# Side-chain changes in a minibinder against a PTS IIA subunit

The starting design was a 67-residue minibinder against subunit IIA of a bacterial PTS sugar transporter. All structures and outcomes here were computed, with nothing measured in a laboratory.

Target: MKLSEIIEQDDIIPELQAEDKAGVLEELAEVICRHEPLLNKKRLVQVLMDRERLGTTGIGDGIAIPHGKIDVLKTPLLSFGRSKKGINYNAIDNKPVHLFFLLVAPENSSGLHLHILARIARLLKNNKFKKGLMEADTEEEIYKIITEADKEISL

Starting binder: MTLEELKKLVQELKEKGIKTDEDWDWLEFILNAADYVIEKNGGIETEEIKKVQDELEAIIKEILRNN

The two are predicted to dock like this:
Amino acid sequence: MKLSEIIEQDDIIPELQAEDKAGVLEELAEVICRHEPLLNKKRLVQVLMDRERLGTTGIGDGIAIPHGKIDVLKTPLLSFGRSKKGINYNAIDNKPVHLFFLLVAPENSSGLHLHILARIARLLKNNKFKKGLMEADTEEEIYKIITEADKEISL
Amino acid sequence: MTLEELKKLVQELKEKGIKTDEDWDWLEFILNAADYVIEKNGGIETEEIKKVQDELEAIIKEILRNN
């Protein structure tokens, strides 16, 4: 599944306003919920926070991939957020997080979130991709960086 | 593909790690094999299958930790 199928330009936050984990999850969830009427933001944030209690999704090197499953969805949804200054997200390396990929997947779509998570991980191993996301000025530029890099990924 | 065969593949991937484009293609194959095991089980994720999925998720997260 290509990322262009599950993220829209309006799901991109070029500069997050939140200063902590709960605020980041709320901002990222809100943009998804605007486009998906079956999702309740409060419930989605609770699902994401419950997953965080099992272990931080701040995976280090300025990256977090918060994710969760919710039973009302038919397709996965992805949002992206950037903080140039960095946010205290309790990442595994205790450093601020700058790049956030929020993935919300259907509960009954076994393993689908793993495919998308692996695809995001493959992109993030490319330092040019990460640098491009940090240097972009607009949501349109970020969207193009994500979708074009995803098209070029070798399989 | 059986669940036991899937478990062996996941363990081998964990030990080898992911360094090359071929390794990424192998991860994709294993994820597809996990989907097949679930489909053959009527789409039902047993606790054993969920444990395998958790291990695959951990492998993916570990890749990101190692720049």

The binder laid its second and third helices against a largely helical surface. Its Trp24, Leu31, Ile60 and Leu64 covered the target's stretch from Leu114 to Lys125. Its Asp21 and Asp25 formed salt bridges with target Arg122, and its Glu57 with target Arg51. Each variant below changed the best binder so far, called the working design.

## 1. Leu64→Phe

Leu64, on helix 3, rested against target Ile59, Ala121 and Leu124. By prediction, the Leu64→Phe mutant should bind more avidly than the starting design, and it became the working design. The ring also reached target Ile63 and Lys125, probably burying more nonpolar surface.

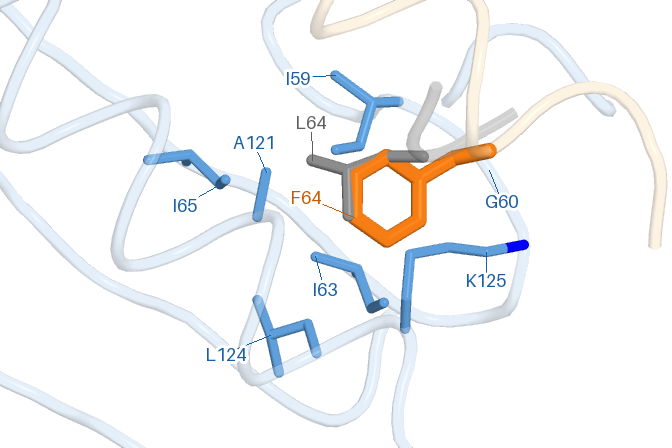
Leu64→Phe beside target Ile59, Ala121 and Leu124, with the old side chain gray, the new one orange and target residues blue. Here and below, any dashes link polar atoms that lie close in one sampled model; the text counts only contacts that most of the models share.

## 2. Lys40→Gln + Ile63→Ala + Phe64→Leu

Binder Lys40 had no stable contact, binder Ile63 touched target Lys125, and Phe64 occupied the patch just described. The model suggested that these changes enhanced recognition, and all were carried forward. Ala63 made a backbone hydrogen bond with target Lys125, which the restored Leu64 also touched. No single change could be credited.

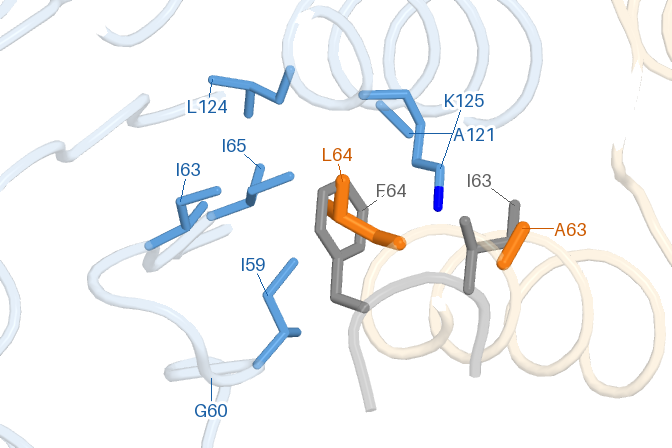
Phe64→Leu and Ile63→Ala near target Ile59, Leu124 and Lys125.

## 3. Ala63→Asp + Arg65→Tyr + Asn67→Trp

Near the binder's C-terminus, Ala63 and Asn67 contacted target Lys125, and Arg65 touched target Ile92. In this variant, predicted recognition was far poorer than in the working design. Asp63 gained a salt bridge to target Lys125, but Trp67 only grazed that lysine and Leu64 lost it. The lost packing may have outweighed the new charge pair.

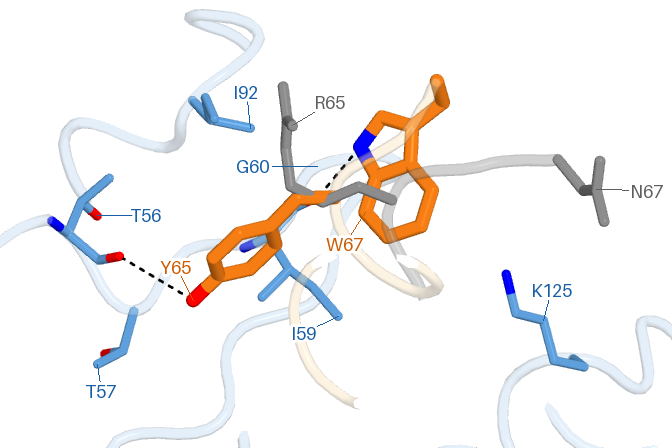
Asn67→Trp and Arg65→Tyr near target Ile59, Ile92 and Lys125, with the old binder overlaid on the new pose.

## 4. Trp24→Leu + Glu45→Leu

Trp24, on helix 2, covered target Ala121, Arg122 and Lys125, while loop residue Glu45 hydrogen-bonded to target Ser110. The takeaway was that predicted binding deteriorated sharply. Leu45 touched target Ser110, but Leu24 missed target Ala121, and the salt bridges from binder Asp21 and Glu57 disappeared. Leucine was perhaps too small to replace the broad indole ring.

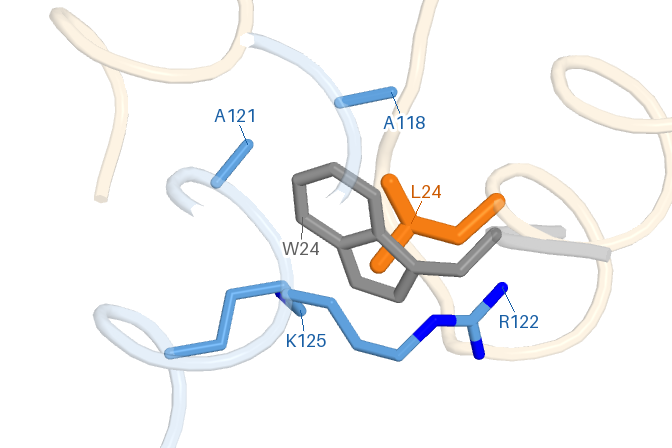
Trp24→Leu against target Ala121, Arg122 and Lys125.

## 5. Asp21→Lys + Leu31→Tyr + Lys61→Gln

Asp21 paired with target Arg122, Leu31 lay against target Leu114 and His115, and Lys61 sat near target Arg51. The model said these changes greatly weakened the interface. It could not place the binder reliably, so new contacts could not be read. Repulsion at position 21 and crowding at 31 were both plausible.

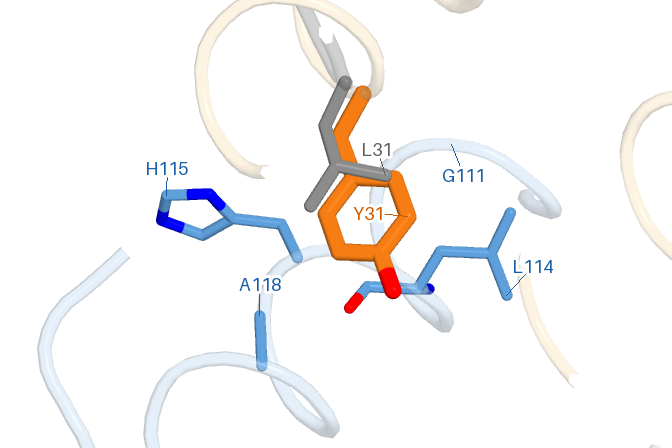
Leu31→Tyr near target Leu114, His115 and Ala118.

## 6. Lys61→Arg

Lys61, on helix 3, held a positive charge close to that of target Arg51. Taken alone, Lys61→Arg was expected to bind about as tightly as the working design, and it was not kept. Arginine added a hydrogen bond to the backbone of target Thr56, but any repulsion presumably remained.

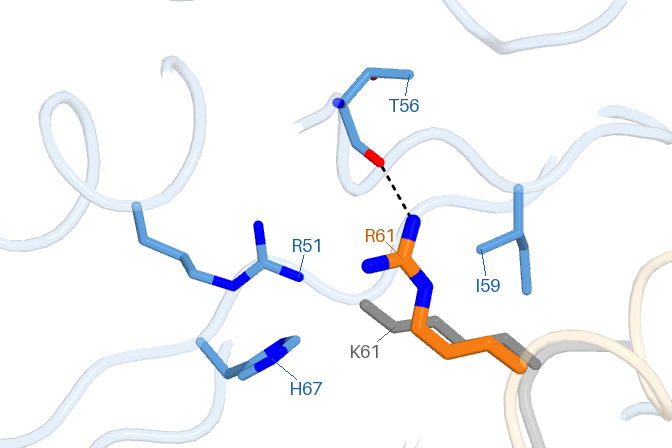
Lys61→Arg beside target Arg51 and Thr56.

## 7. Trp24→Phe + Leu64→Tyr + Asn67→Tyr

All three old residues touched target Lys125, with Trp24 and Leu64 also meeting target Ala121. This mutant was predicted to bind less avidly than the working design. Phe24 retained tryptophan's partners, while Tyr67 made little contact. Tyr64 hydrogen-bonded to the target backbone at Leu117 and Ala121 but left Lys125. The smaller ring at 24 or the burial of a hydroxyl at 64 may have been costly.

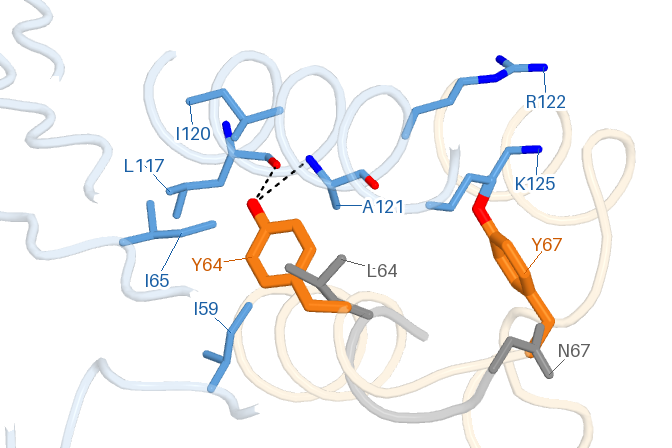
Leu64→Tyr and Asn67→Tyr with target Leu117, Ala121 and Lys125.

## 8. Asn32→Asp

Asn32, on helix 2, only brushed target His115. The model suggested that Asn32→Asp had little effect on recognition, so the working design stood. Aspartate stayed equally peripheral, probably leaving its charge without a close partner.

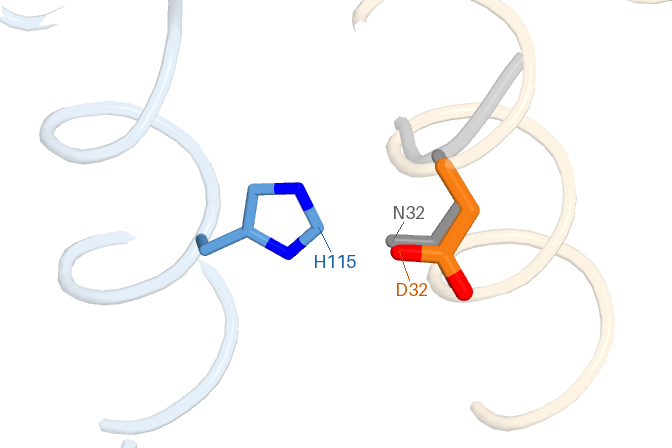
Asn32→Asp near target His115.

## 9. Glu45→Val + Lys61→Leu

Glu45 hydrogen-bonded to target Ser110, and Lys61 still faced target Arg51. Modelled recognition improved in this variant, and both changes entered the working design. Val45 rested on target Ser110 and Leu61 on target Ile59. Binder Glu28 gained a hydrogen bond to target His115, and binder Gln53 one to the backbone of target Ser110. Trading charge repulsion for hydrophobic contact plausibly helped, though neither change was tested alone.

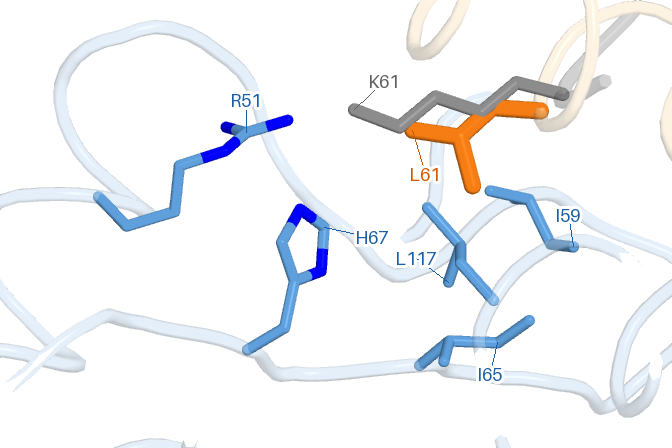
Lys61→Leu among target Arg51, Ile59 and Ile65.

## 10. Asn32→Val + Ile38→Ser + Ala63→Leu

Asn32 skimmed target His115, Ile38 on helix 2 leaned on target Ser110, and Ala63 had its backbone bond with target Lys125. The upshot was a large drop in predicted binding. Val32 and Leu63 preserved the old contacts, Ser38 swapped packing for a hydrogen bond, and binder Leu64 lost target Lys125. Reduced nonpolar contact may have contributed.

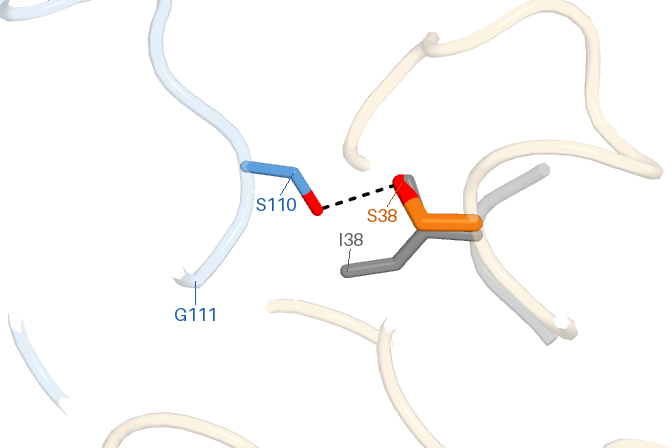
Ile38→Ser beside target Ser110 and Gly111.

## 11. Asp35→Gln + Ile38→Lys

On helix 2, Asp35 hydrogen-bonded to target His115 and Ile38 touched target Ser110. According to the model, this pair weakened the interface. Gln35 lost the histidine, and Lys38 bonded to the backbone of target Ser110, while binder Val45 and Gln53 lost their contacts there. One new bond apparently did not repay those losses.

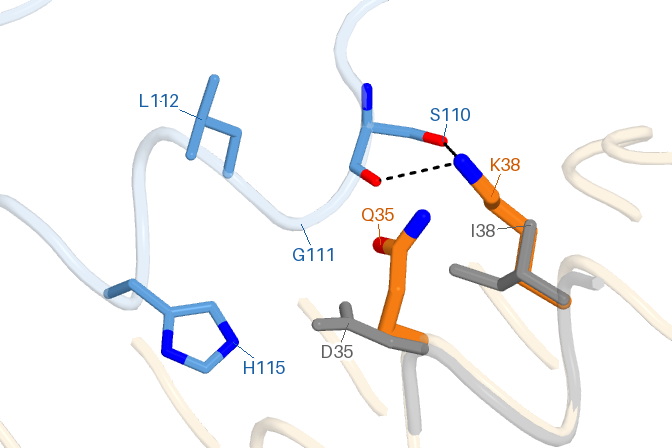
Asp35→Gln and Ile38→Lys near target Ser110 and His115.

## 12. Ile38→Leu + Leu64→Val

Ile38 met target Ser110, and Leu64 met target Ile59, Ala121, Leu124 and Lys125. On the model's estimate, this variant might well bind as tightly as the working design, which was retained. Leu38 kept the serine contact, while Val64 reached only target Ile59 and Ala121. A new contact between binder Leu61 and target Ile65 may have compensated.

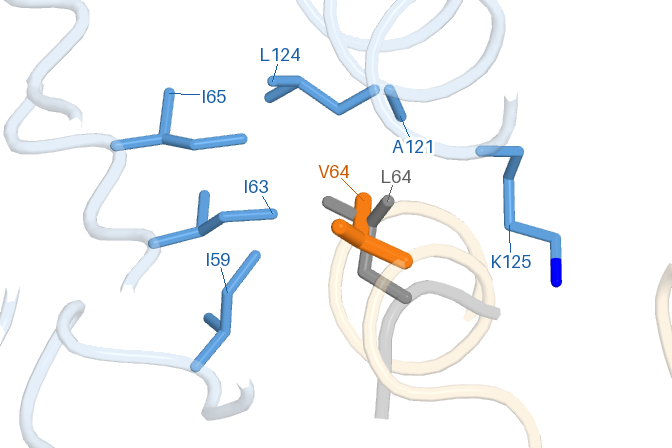
Leu64→Val with target Ile59, Ala121 and Leu124.

## 13. Trp24→Ser + Asp35→Leu + Asn67→His

Trp24 spanned target Ala121, Arg122 and Lys125, while Asp35 and Asn67 hydrogen-bonded to target His115 and Asp61, respectively. The mutant was expected to bind far less avidly than the working design. Ser24 touched only target Arg122, Leu35 lay on target His115, and His67 moved to target Lys125. Losing the ring together with several hydrogen bonds was the likely cause.

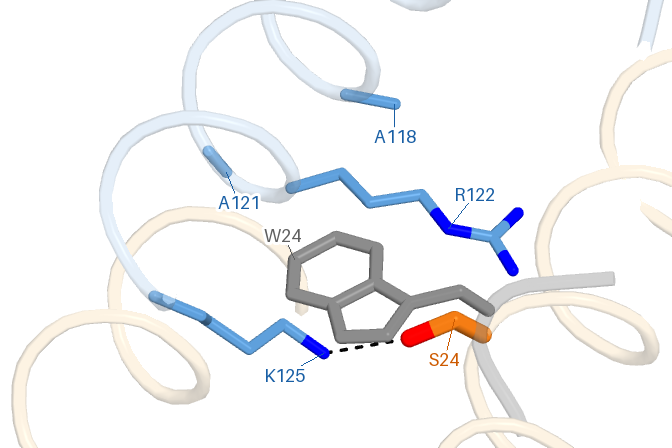
Trp24→Ser facing target Ala121, Arg122 and Lys125.

## 14. Leu31→Thr

Leu31, midway along helix 2, pressed against target Leu114 and His115. The model suggested that Leu31→Thr severely hindered recognition. Threonine touched the same pair, but binder Glu28 lost its bond to target His115 and binder Val45 left target Ser110. A shorter, more polar side chain probably filled the space poorly, even with the same neighbours.

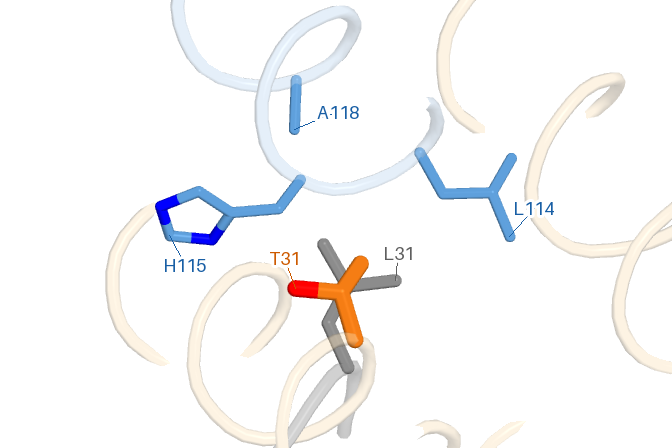
Leu31→Thr against target Leu114, His115 and Ala118.

## 15. Asn67→Arg

The terminal Asn67 hydrogen-bonded to target Asp61. In the Asn67→Arg variant, computed recognition roughly equalled that of the working design, and asparagine stayed. Arginine found no lasting partner, suggesting that the original bond was worth little.

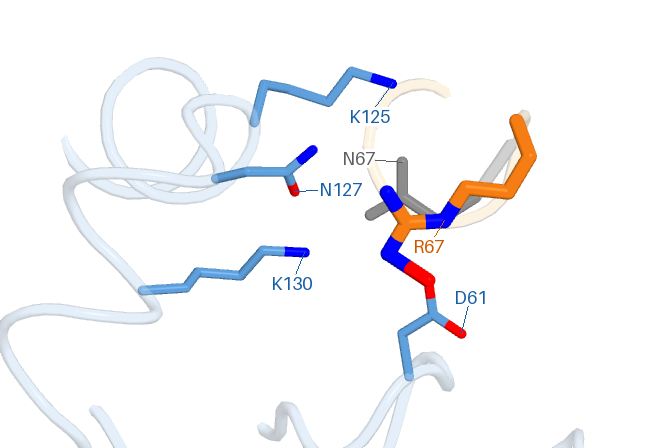
Asn67→Arg with target Asp61, Lys125 and Lys130.

## 16. Leu31→Glu + Ile60→Val

Leu31 touched target Leu114 and His115, while Ile60, on helix 3, covered target Leu114, Leu117 and Ala118. Here the takeaway was that modelled binding deteriorated greatly. Glu31 hydrogen-bonded to target His115, but binder Glu28 lost its own bond there, and Val60 no longer reached target Leu114. Burying a charge and thinning the hydrophobic packing could both have hurt.

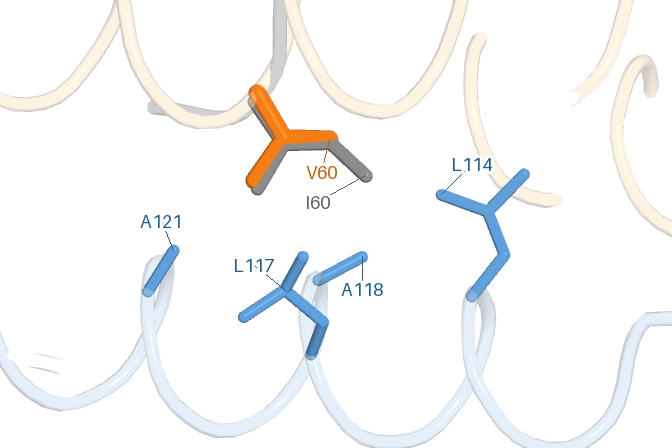
Ile60→Val over target Leu114, Leu117 and Ala118.

## 17. Asp21→Glu + Asn67→Gln

Asp21 formed a salt bridge with target Arg122, and Asn67 bonded to target Asp61. The model said the interface stayed about as strong, and neither change was kept. Glu21 preserved the bridge, suggesting that charge mattered more than length, while Gln67 had no steady partner.

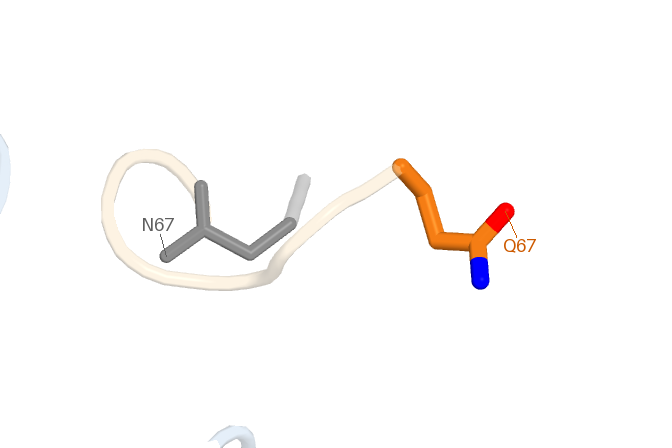
Asn67→Gln, with the old binder overlaid on the new pose and no target residue near enough to draw.

## 18. Asp21→His + Gln53→Arg + Ala63→Gln

Asp21 paired with target Arg122, Gln53 on helix 3 contacted target Ser110 and Leu114, and Ala63 bonded to target Lys125. Taken together, these changes were predicted to make binding less tight than in the working design. Gln63 kept the backbone bond, and Arg53 settled against target Ser110, Gly111 and Leu114 as binder Val45 lost contact. His21 gave up the salt bridge, one plausible reason for the decline.

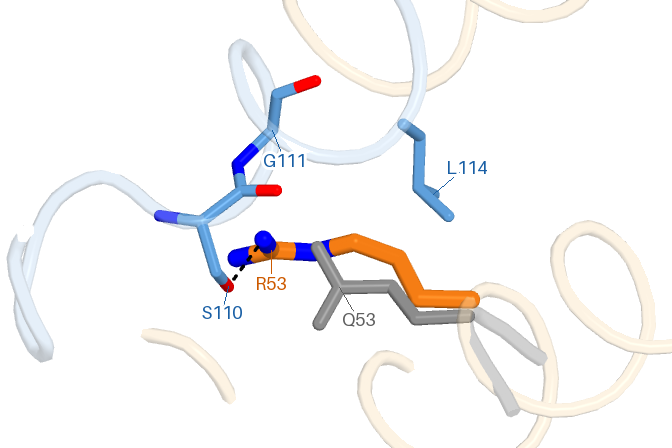
Gln53→Arg beside target Ser110, Gly111 and Leu114.

## The overall best design

Variant 9 ranked highest, with a confidently modelled interface and far better predicted binding than the start. Relative to the start, it carried Lys40→Gln + Glu45→Val + Lys61→Leu + Ile63→Ala.

Final binder: MTLEELKKLVQELKEKGIKTDEDWDWLEFILNAADYVIEQNGGIVTEEIKKVQDELEAIILEALRNN

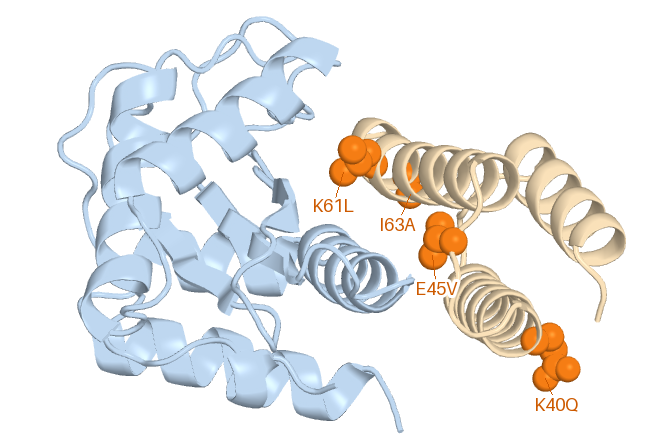
The final complex, with the target pale blue, the binder pale orange and side chains differing from the start as orange spheres.

## What this target wants from a binder

The predictions favored hydrophobic coverage of the target helix from Leu114 to Lys125. The clearest case was binder Leu31, where threonine alone caused a large predicted loss. Trp24 and Ile60 also looked worth preserving, although they were only replaced alongside other changes. Position 64 accepted several nonpolar sizes, with phenylalanine beating leucine in the starting background.

Around that core, the predictions favored an acid at binder position 21 facing target Arg122, and Asp35 bonded to target His115. Binder Asp25, Glu28 and Glu57 made further polar contacts but were never varied. Isoleucine or leucine suited position 38, and Val45 with Leu61 ranked above the original charged residues. Single changes at the peripheral positions 32 and 67 mattered little.

Mostly on the evidence of combined changes, the predictions argued against shrinking Trp24, putting polar side chains at 31 or 38, removing the acids at 21 and 35, and leaving a positive charge beside target Arg51.